# Antibody variants against a type II toxin-antitoxin system HicA family toxin

Target: MPRGTFSGRDVVKVLVNVGGFEWRRTTGDHAQLYYQHPTNESDRRHVTVPLHDELKTGTLRSIADDAGANDFAAFCEWLDRNS

Starting Fv, with heavy (HC) and light (LC) chains each numbered sequentially: VH: QVQLVQSGAEVKKPGSSVKVSCKASGYTFTKHDLSWVRQAPGQGLEYLGIISPFLDLINYNEKFKGRVTITADKSTSTAYMELSSLRSEDTAVYYCAREPRRSTGSDEGAFVWGQGTMVTVSS VL: DVVMTQSPLSLPVTLGQPASISCRSSQSLSDKDGKTYLYWFQQRPGQSPRRLIYEVSNRDSGVPDRFSGSGSGTDFTLKISRVEAEDVGVYYCMQGFKQPGTFGQGTKLEIK

Predicted structure:
Amino acid sequence: MPRGTFSGRDVVKVLVNVGGFEWRRTTGDHAQLYYQHPTNESDRRHVTVPLHDELKTGTLRSIADDAGANDFAAFCEWLDRNS
Amino acid sequence: QVQLVQSGAEVKKPGSSVKVSCKASGYTFTKHDLSWVRQAPGQGLEYLGIISPFLDLINYNEKFKGRVTITADKSTSTAYMELSSLRSEDTAVYYCAREPRRSTGSDEGAFVWGQGTMVTVSS
Amino acid sequence: DVVMTQSPLSLPVTLGQPASISCRSSQSLSDKDGKTYLYWFQQRPGQSPRRLIYEVSNRDSGVPDRFSGSGSGTDFTLKISRVEAEDVGVYYCMQGFKQPGTFGQGTKLEIK
Repeated sequence: MPRGTFSGRDVVKVLVNVGGFEWRRTTGDHAQLYYQHPTNESDRRHVTVPLHDELKTGTLRSIADDAGANDFAAFCEWLDRNS
Repeated sequence: QVQLVQSGAEVKKPGSSVKVSCKASGYTFTKHDLSWVRQAPGQGLEYLGIISPFLDLINYNEKFKGRVTITADKSTSTAYMELSSLRSEDTAVYYCAREPRRSTGSDEGAFVWGQGTMVTVSS
Repeated sequence: DVVMTQSPLSLPVTLGQPASISCRSSQSLSDKDGKTYLYWFQQRPGQSPRRLIYEVSNRDSGVPDRFSGSGSGTDFTLKISRVEAEDVGVYYCMQGFKQPGTFGQGTKLEIK
């Protein structure tokens, strides 16, 4: 099982550096991320990531859903491999 | 108190470069994004780009890609904007601005601007 | 680029009367969750700009409640319920939805 705790900073860095997301700006305590699939114009995603030291599981699950992950455990393993 | 102090006015020839500094004080430098905006004489505001010292990420206005470089030095709490291949159209006041982090009514929720740096490009 | 169009560009107002500034975007500024990336800035004479309103209708800290923002889709409005002498300046709308962020042309508010 992947570790159960990730920081908002680490999640942002993985989504941007590996996931192809673009950081737009930070509003409040949340990073605003945008994704445009390189060949499927209708596949656009907006993800908001809280910049807390430890994200709660429910928050991380919501981020995974918004990022387009179909499998939360796989998403967490992906974060762990790339952090 | 929160302050952003910018470097002094510059007069430049076309084709040269300018680097404007923005020294931050009165807050934790890494807690806030910093943006760069310019204003040509008698004109409106134009966004150049933004840096997150916390995330070590930068986003540029594509109009300026290849000519603008935004950096930050966390050890001195200073952000920099460098614009190369200057043209007369680049004559403007250049501002750095600290983006708010929260909307809770603290000084962290306030937008703070530097005093501006006049850059004049003339032959 | 997303074009932001303000009207009027010049707004003379009698002290104590309301003022209304319109801003239109060339495309929707809302994401799939309904969040709308529209902002209002004020620049008083001889000063740096200051943000007044974020995300259409939320006032920044220290902004008087006589300022209000509204709108949706591509049409947005900044209202001042009773103009005071300190409100003189130029007002800009800005979008932060698409790169690059872009500003309207500005609306110069003056006391007549």

Every structure and every effect on binding here is computed, not measured.

## The edge of CDR-L1

LC Ser30 makes no steady contact with the target. With LC p.Ser30Leu, is binding increased, decreased or unchanged?

Prediction: Increased, and the swap is kept. Leu30 has no steady partner either, so the effect may be indirect. Among other shifts, LC Asp31 gains a salt bridge to target Arg25, and LC Lys32 trades target Asp66 for His46.

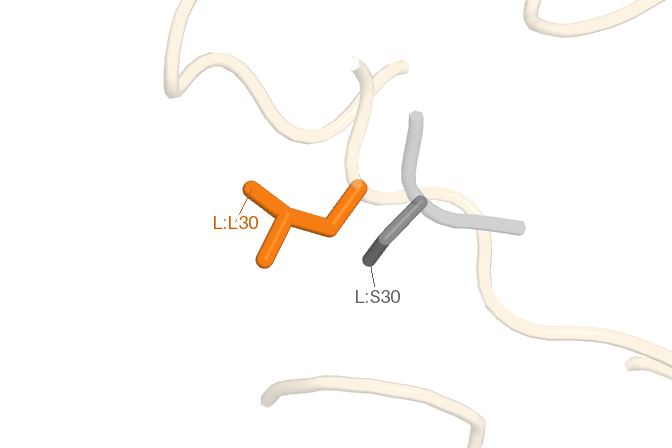
LC p.Ser30Leu, old binder overlaid on the new pose, with the old side chain gray, the new orange, and no target residue (otherwise blue) near enough to draw. The close-ups each come from a single predicted structure, whose polar contacts are dashed; the text counts only contacts that most of the models share.

## CDR-H2 at target Arg9

HC Asp56 forms salt bridges with target Arg9 and Lys13. What happens when the binder carries HC p.Asp56Trp?

Prediction: Binding probably deteriorates sharply. No reliable pose emerges, but a bulky, neutral ring presumably cannot replace a carboxylate beside this basic helix.

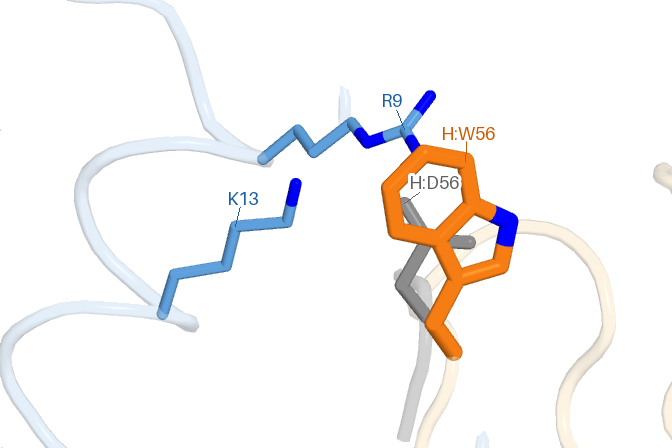
HC p.Asp56Trp with target Arg9 and Lys13.

HC Phe54 rests against target Arg9 and Leu51, its backbone hydrogen-bonding to Arg9. What is the net effect of HC p.Phe54Leu on the best design so far?

Prediction: A net loss in binding. The pose is uncertain, though leucine may cover these side chains less well than a flat ring.

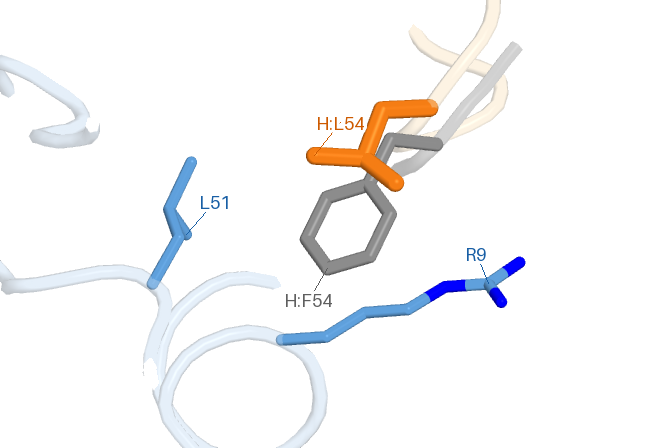
HC p.Phe54Leu with target Arg9 and Leu51.

## CDR-H3 and CDR-L3

HC Arg102 grazes target Gly28, and the backbone of LC Phe97 hydrogen-bonds to target Arg25. Does pairing HC p.Arg102Asp with LC p.Phe97Gln raise, lower or preserve binding?

Prediction: It raises binding greatly, and both swaps carry forward. The new residues make the same contacts as the old, leaving the gain unexplained. A more negative binder may suit this arginine-rich surface, but neither swap can be credited alone.

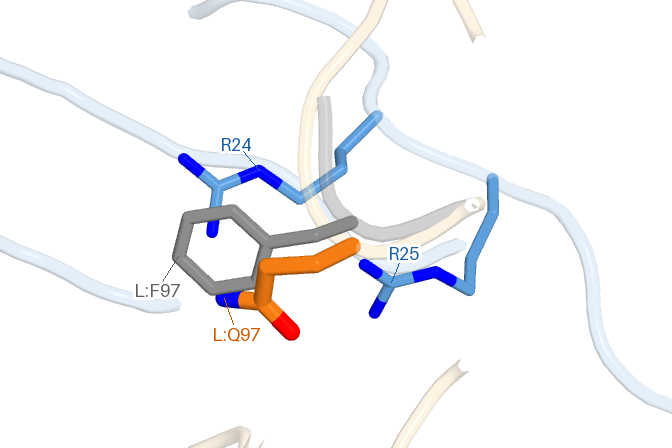
LC p.Phe97Gln with target Arg24 and Arg25.

## Aspartates in CDR-H2 and CDR-L1

HC Asp56 forms a salt bridge with target Arg9, as LC Asp31 does with target Arg25. Is there any binding benefit from HC p.Asp56Tyr plus LC p.Asp31Glu?

Prediction: None; the pair is a liability. Tyr56 finds no steady partner, while Glu31 touches and hydrogen-bonds to target His46. Losing the salt bridges is a plausible cause, though each swap's share is unknown.

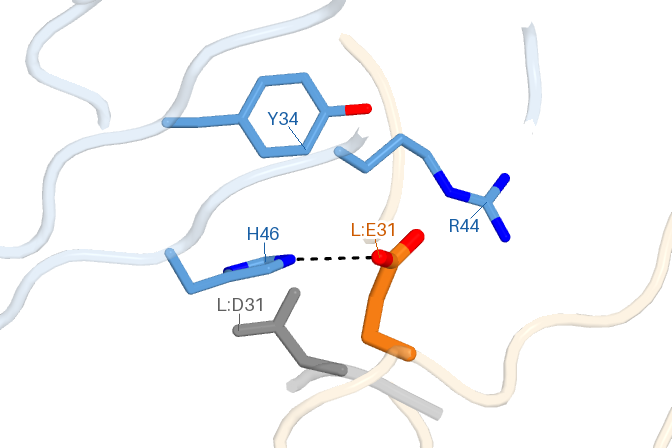
LC p.Asp31Glu, old binder overlaid on the new pose, with target Tyr34, Arg44 and His46.

## CDR-H2 at target Trp23

HC Leu57 nestles against target Val16 and Trp23. Does HC p.Leu57Arg leave binding increased, decreased or unchanged?

Prediction: Greatly decreased. The complex cannot be placed with confidence; the likely trouble is a charge pushed onto a hydrophobic patch.

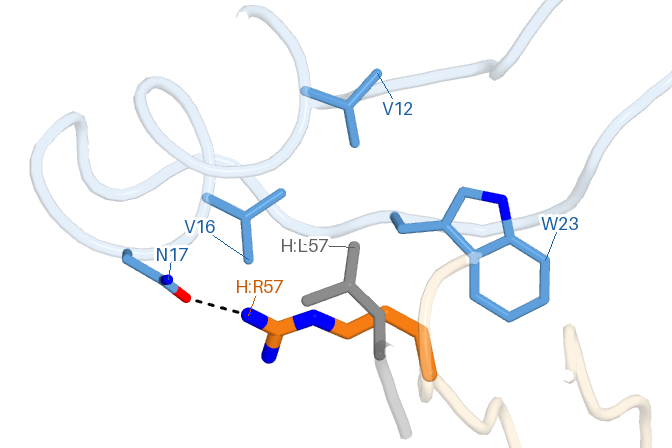
HC p.Leu57Arg with target Val12, Val16, Asn17 and Trp23.

HC Ser52 also lies against target Trp23. What happens to binding with HC p.Ser52Met?

Prediction: It probably deteriorates. Met52 still meets Trp23, but HC Leu55 loses that ring and HC Asp56 loses its bridge to target Arg9. The longer side chain may crowd its own loop.

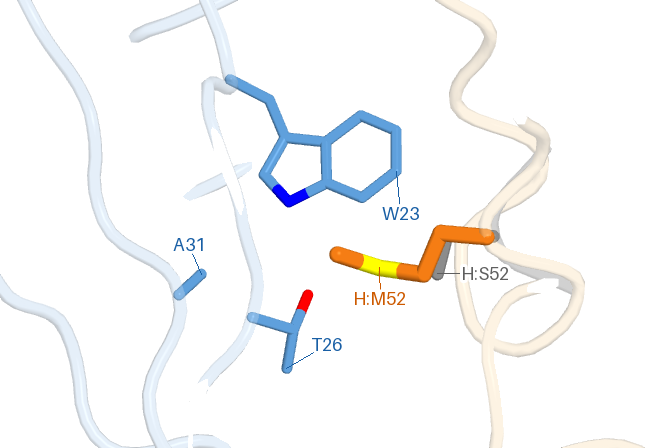
HC p.Ser52Met with target Trp23, Thr26 and Ala31.

## CDR-L1 near target Thr27

LC Lys35 only brushes target Thr27. What is the net effect of LC p.Lys35Tyr?

Prediction: A net loss in binding. Tyr35 makes no lasting contact. LC Tyr37 picks up target Thr27, but LC Asp31 and Gln97 let go of target Arg25, which may explain the cost.

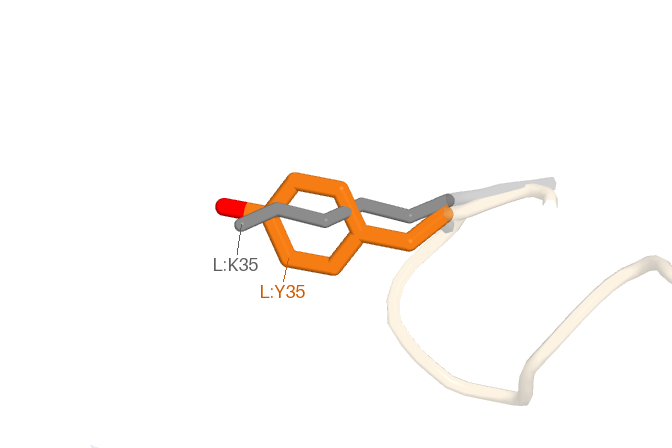
LC p.Lys35Tyr, old binder overlaid on the new pose, with no target residue in drawing range.

## CDR-H2 and the CDR3 loops

HC Leu55 contacts target Arg9, Val12 and Trp23, with a backbone hydrogen bond to Lys13. LC Lys98 skims target Arg24 and Arg25. Does HC p.Leu55Tyr with LC p.Lys98Asp raise, lower or preserve binding?

Prediction: It lowers binding. Asp98 gains a salt bridge to target Arg24, while Tyr55 reaches target Ala31 and Leu51 but leaves Trp23. That departure may outweigh the new bridge, although the swaps are not tested separately.

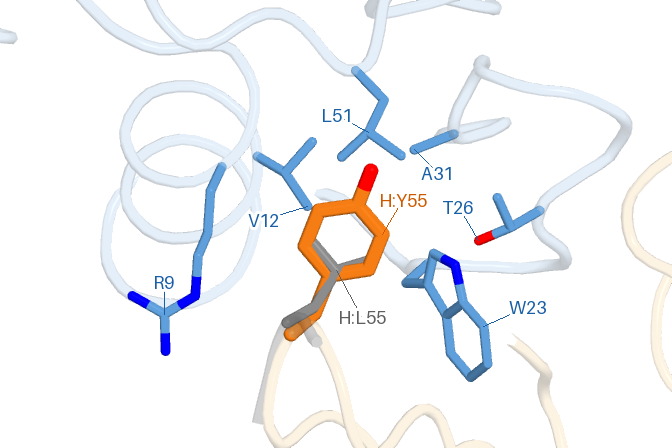
HC p.Leu55Tyr with target Arg9, Val12, Trp23, Thr26, Ala31 and Leu51.

HC Phe54 covers target Arg9 and Leu51, and HC Arg101 forms a salt bridge with target Asp29. Any binding benefit from HC p.Phe54Val plus HC p.Arg101Thr?

Prediction: None; together they do harm. Val54 hardly reaches its partners, and Thr101 sits against target Gly28 without the bridge. HC Leu55 also loses target Trp23, and HC Asp56 its bridge to target Arg9. Either shortened side chain could be responsible.

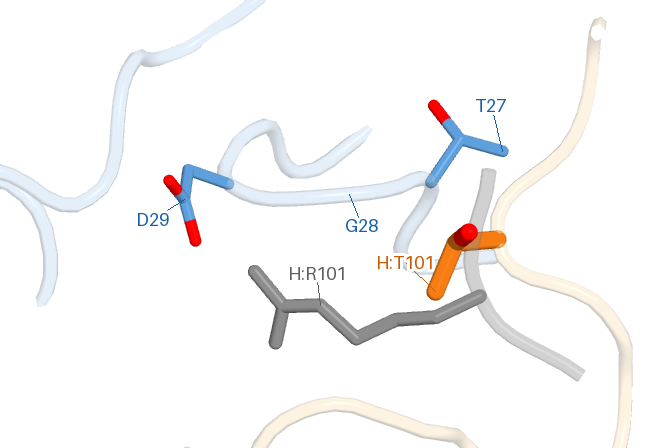
HC p.Arg101Thr with target Thr27, Gly28 and Asp29.

## CDR-H2 at target Val16

Return to HC Leu57, against target Val16 and Trp23. With HC p.Leu57Tyr, is binding increased, decreased or unchanged?

Prediction: Decreased. Tyr57 keeps those partners and adds target Val12, Lys13 and a hydrogen bond to Asn17. These contacts do not explain the loss; perhaps the ring fits less comfortably.

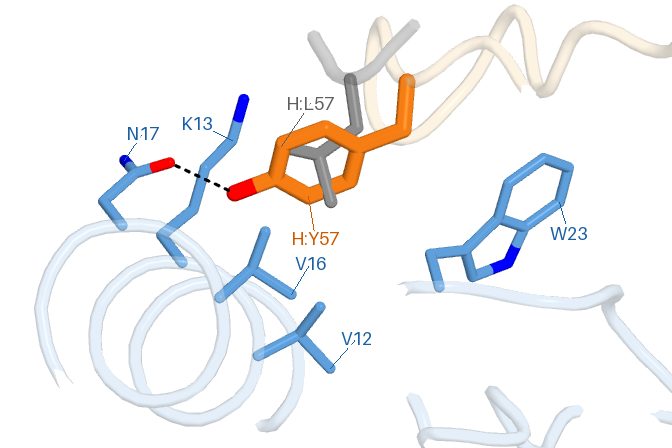
HC p.Leu57Tyr with target Val12, Lys13, Val16, Asn17 and Trp23.

What happens at the same patch with HC p.Leu57Trp?

Prediction: Binding probably deteriorates severely. There is no dependable pose to inspect. Taken with arginine and tyrosine, this suggests a site suited to a compact, aliphatic side chain.

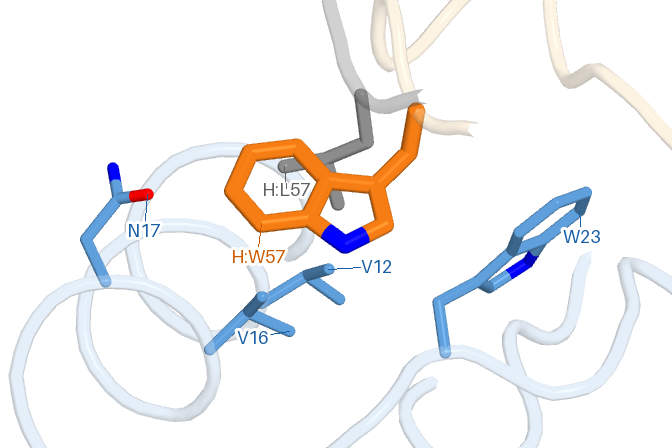
HC p.Leu57Trp with target Val12, Val16, Asn17 and Trp23.

## LC loops on the target's strands

In CDR-L3, the backbone of LC Gly96 hydrogen-bonds to target Arg25. What is the net effect of LC p.Gly96Ile?

Prediction: Essentially no net effect on binding, so the best design so far retains glycine. Ile96 keeps the bond and leans on Arg25, a contact that apparently adds little.

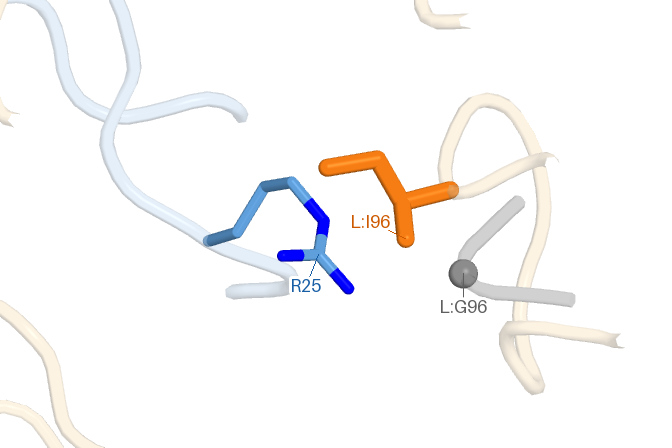
LC p.Gly96Ile with target Arg25.

Starting from that same glycine, does LC p.Gly96Trp raise, lower or preserve binding?

Prediction: It lowers binding. Trp96 makes the same contacts as isoleucine, so they cannot account for the difference. There may be room here for only moderate bulk.

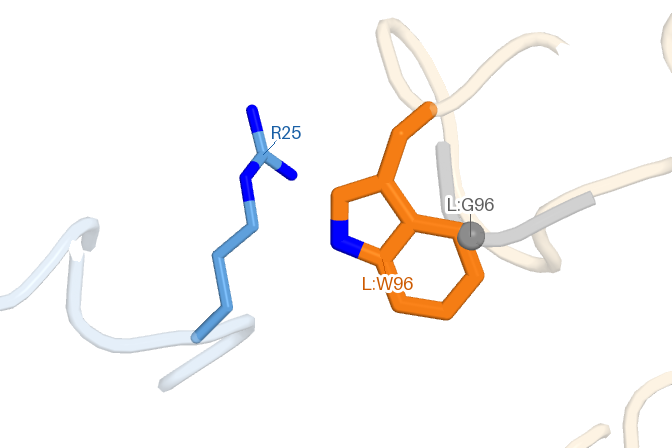
LC p.Gly96Trp with target Arg25.

In CDR-L1, LC Lys32 rests on target His46. Any binding benefit from LC p.Lys32Phe?

Prediction: Yes, a large one, and the swap is kept. Phe32 lies against target Arg24, Gln32, Tyr34 and His46. LC Gln99 gains contact with target Arg25 as LC Gly96 loses its bond there. A neutral ring probably suits this aromatic and basic patch better than a flexible, positive lysine.

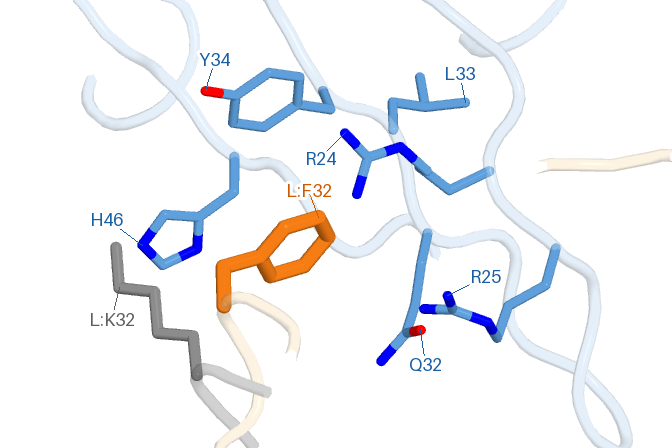
LC p.Lys32Phe with target Arg24, Arg25, Gln32, Leu33, Tyr34 and His46.

## The whole interface

The best design overall carries HC p.Arg102Asp with LC p.Ser30Leu, p.Lys32Phe and p.Phe97Gln, and is predicted to bind far better than the start.

Its sequence: VH: QVQLVQSGAEVKKPGSSVKVSCKASGYTFTKHDLSWVRQAPGQGLEYLGIISPFLDLINYNEKFKGRVTITADKSTSTAYMELSSLRSEDTAVYYCAREPRDSTGSDEGAFVWGQGTMVTVSS VL: DVVMTQSPLSLPVTLGQPASISCRSSQSLLDFDGKTYLYWFQQRPGQSPRRLIYEVSNRDSGVPDRFSGSGSGTDFTLKISRVEAEDVGVYYCMQGQKQPGTFGQGTKLEIK

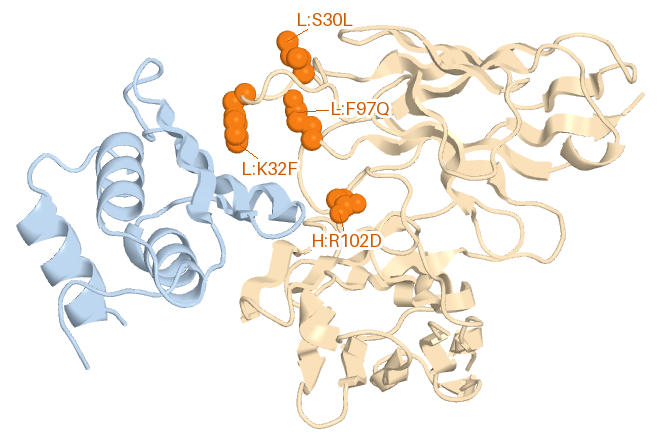
The final complex, target pale blue and binder pale orange, with changed side chains as orange spheres.

What does this target want? In CDR-H2, the predictions favor a small HC Ser52 and aliphatic HC Leu55 and Leu57 around target Trp23, with aromatic HC Phe54 and acidic HC Asp56 at target Arg9. Elsewhere they favor an aromatic LC Phe32 by target Tyr34 and His46. Acidic LC Asp31 at target Arg25, basic HC Arg101 at target Asp29, and HC Asp102 with LC Gln97 also appear preferred, though these, like HC Leu55, are judged only from paired swaps.

The predictions argue against shrinking HC Phe54, removing the charge of HC Asp56, and placing large side chains at HC 52, HC 57 or LC 96, even where the extra bulk touches more of the target.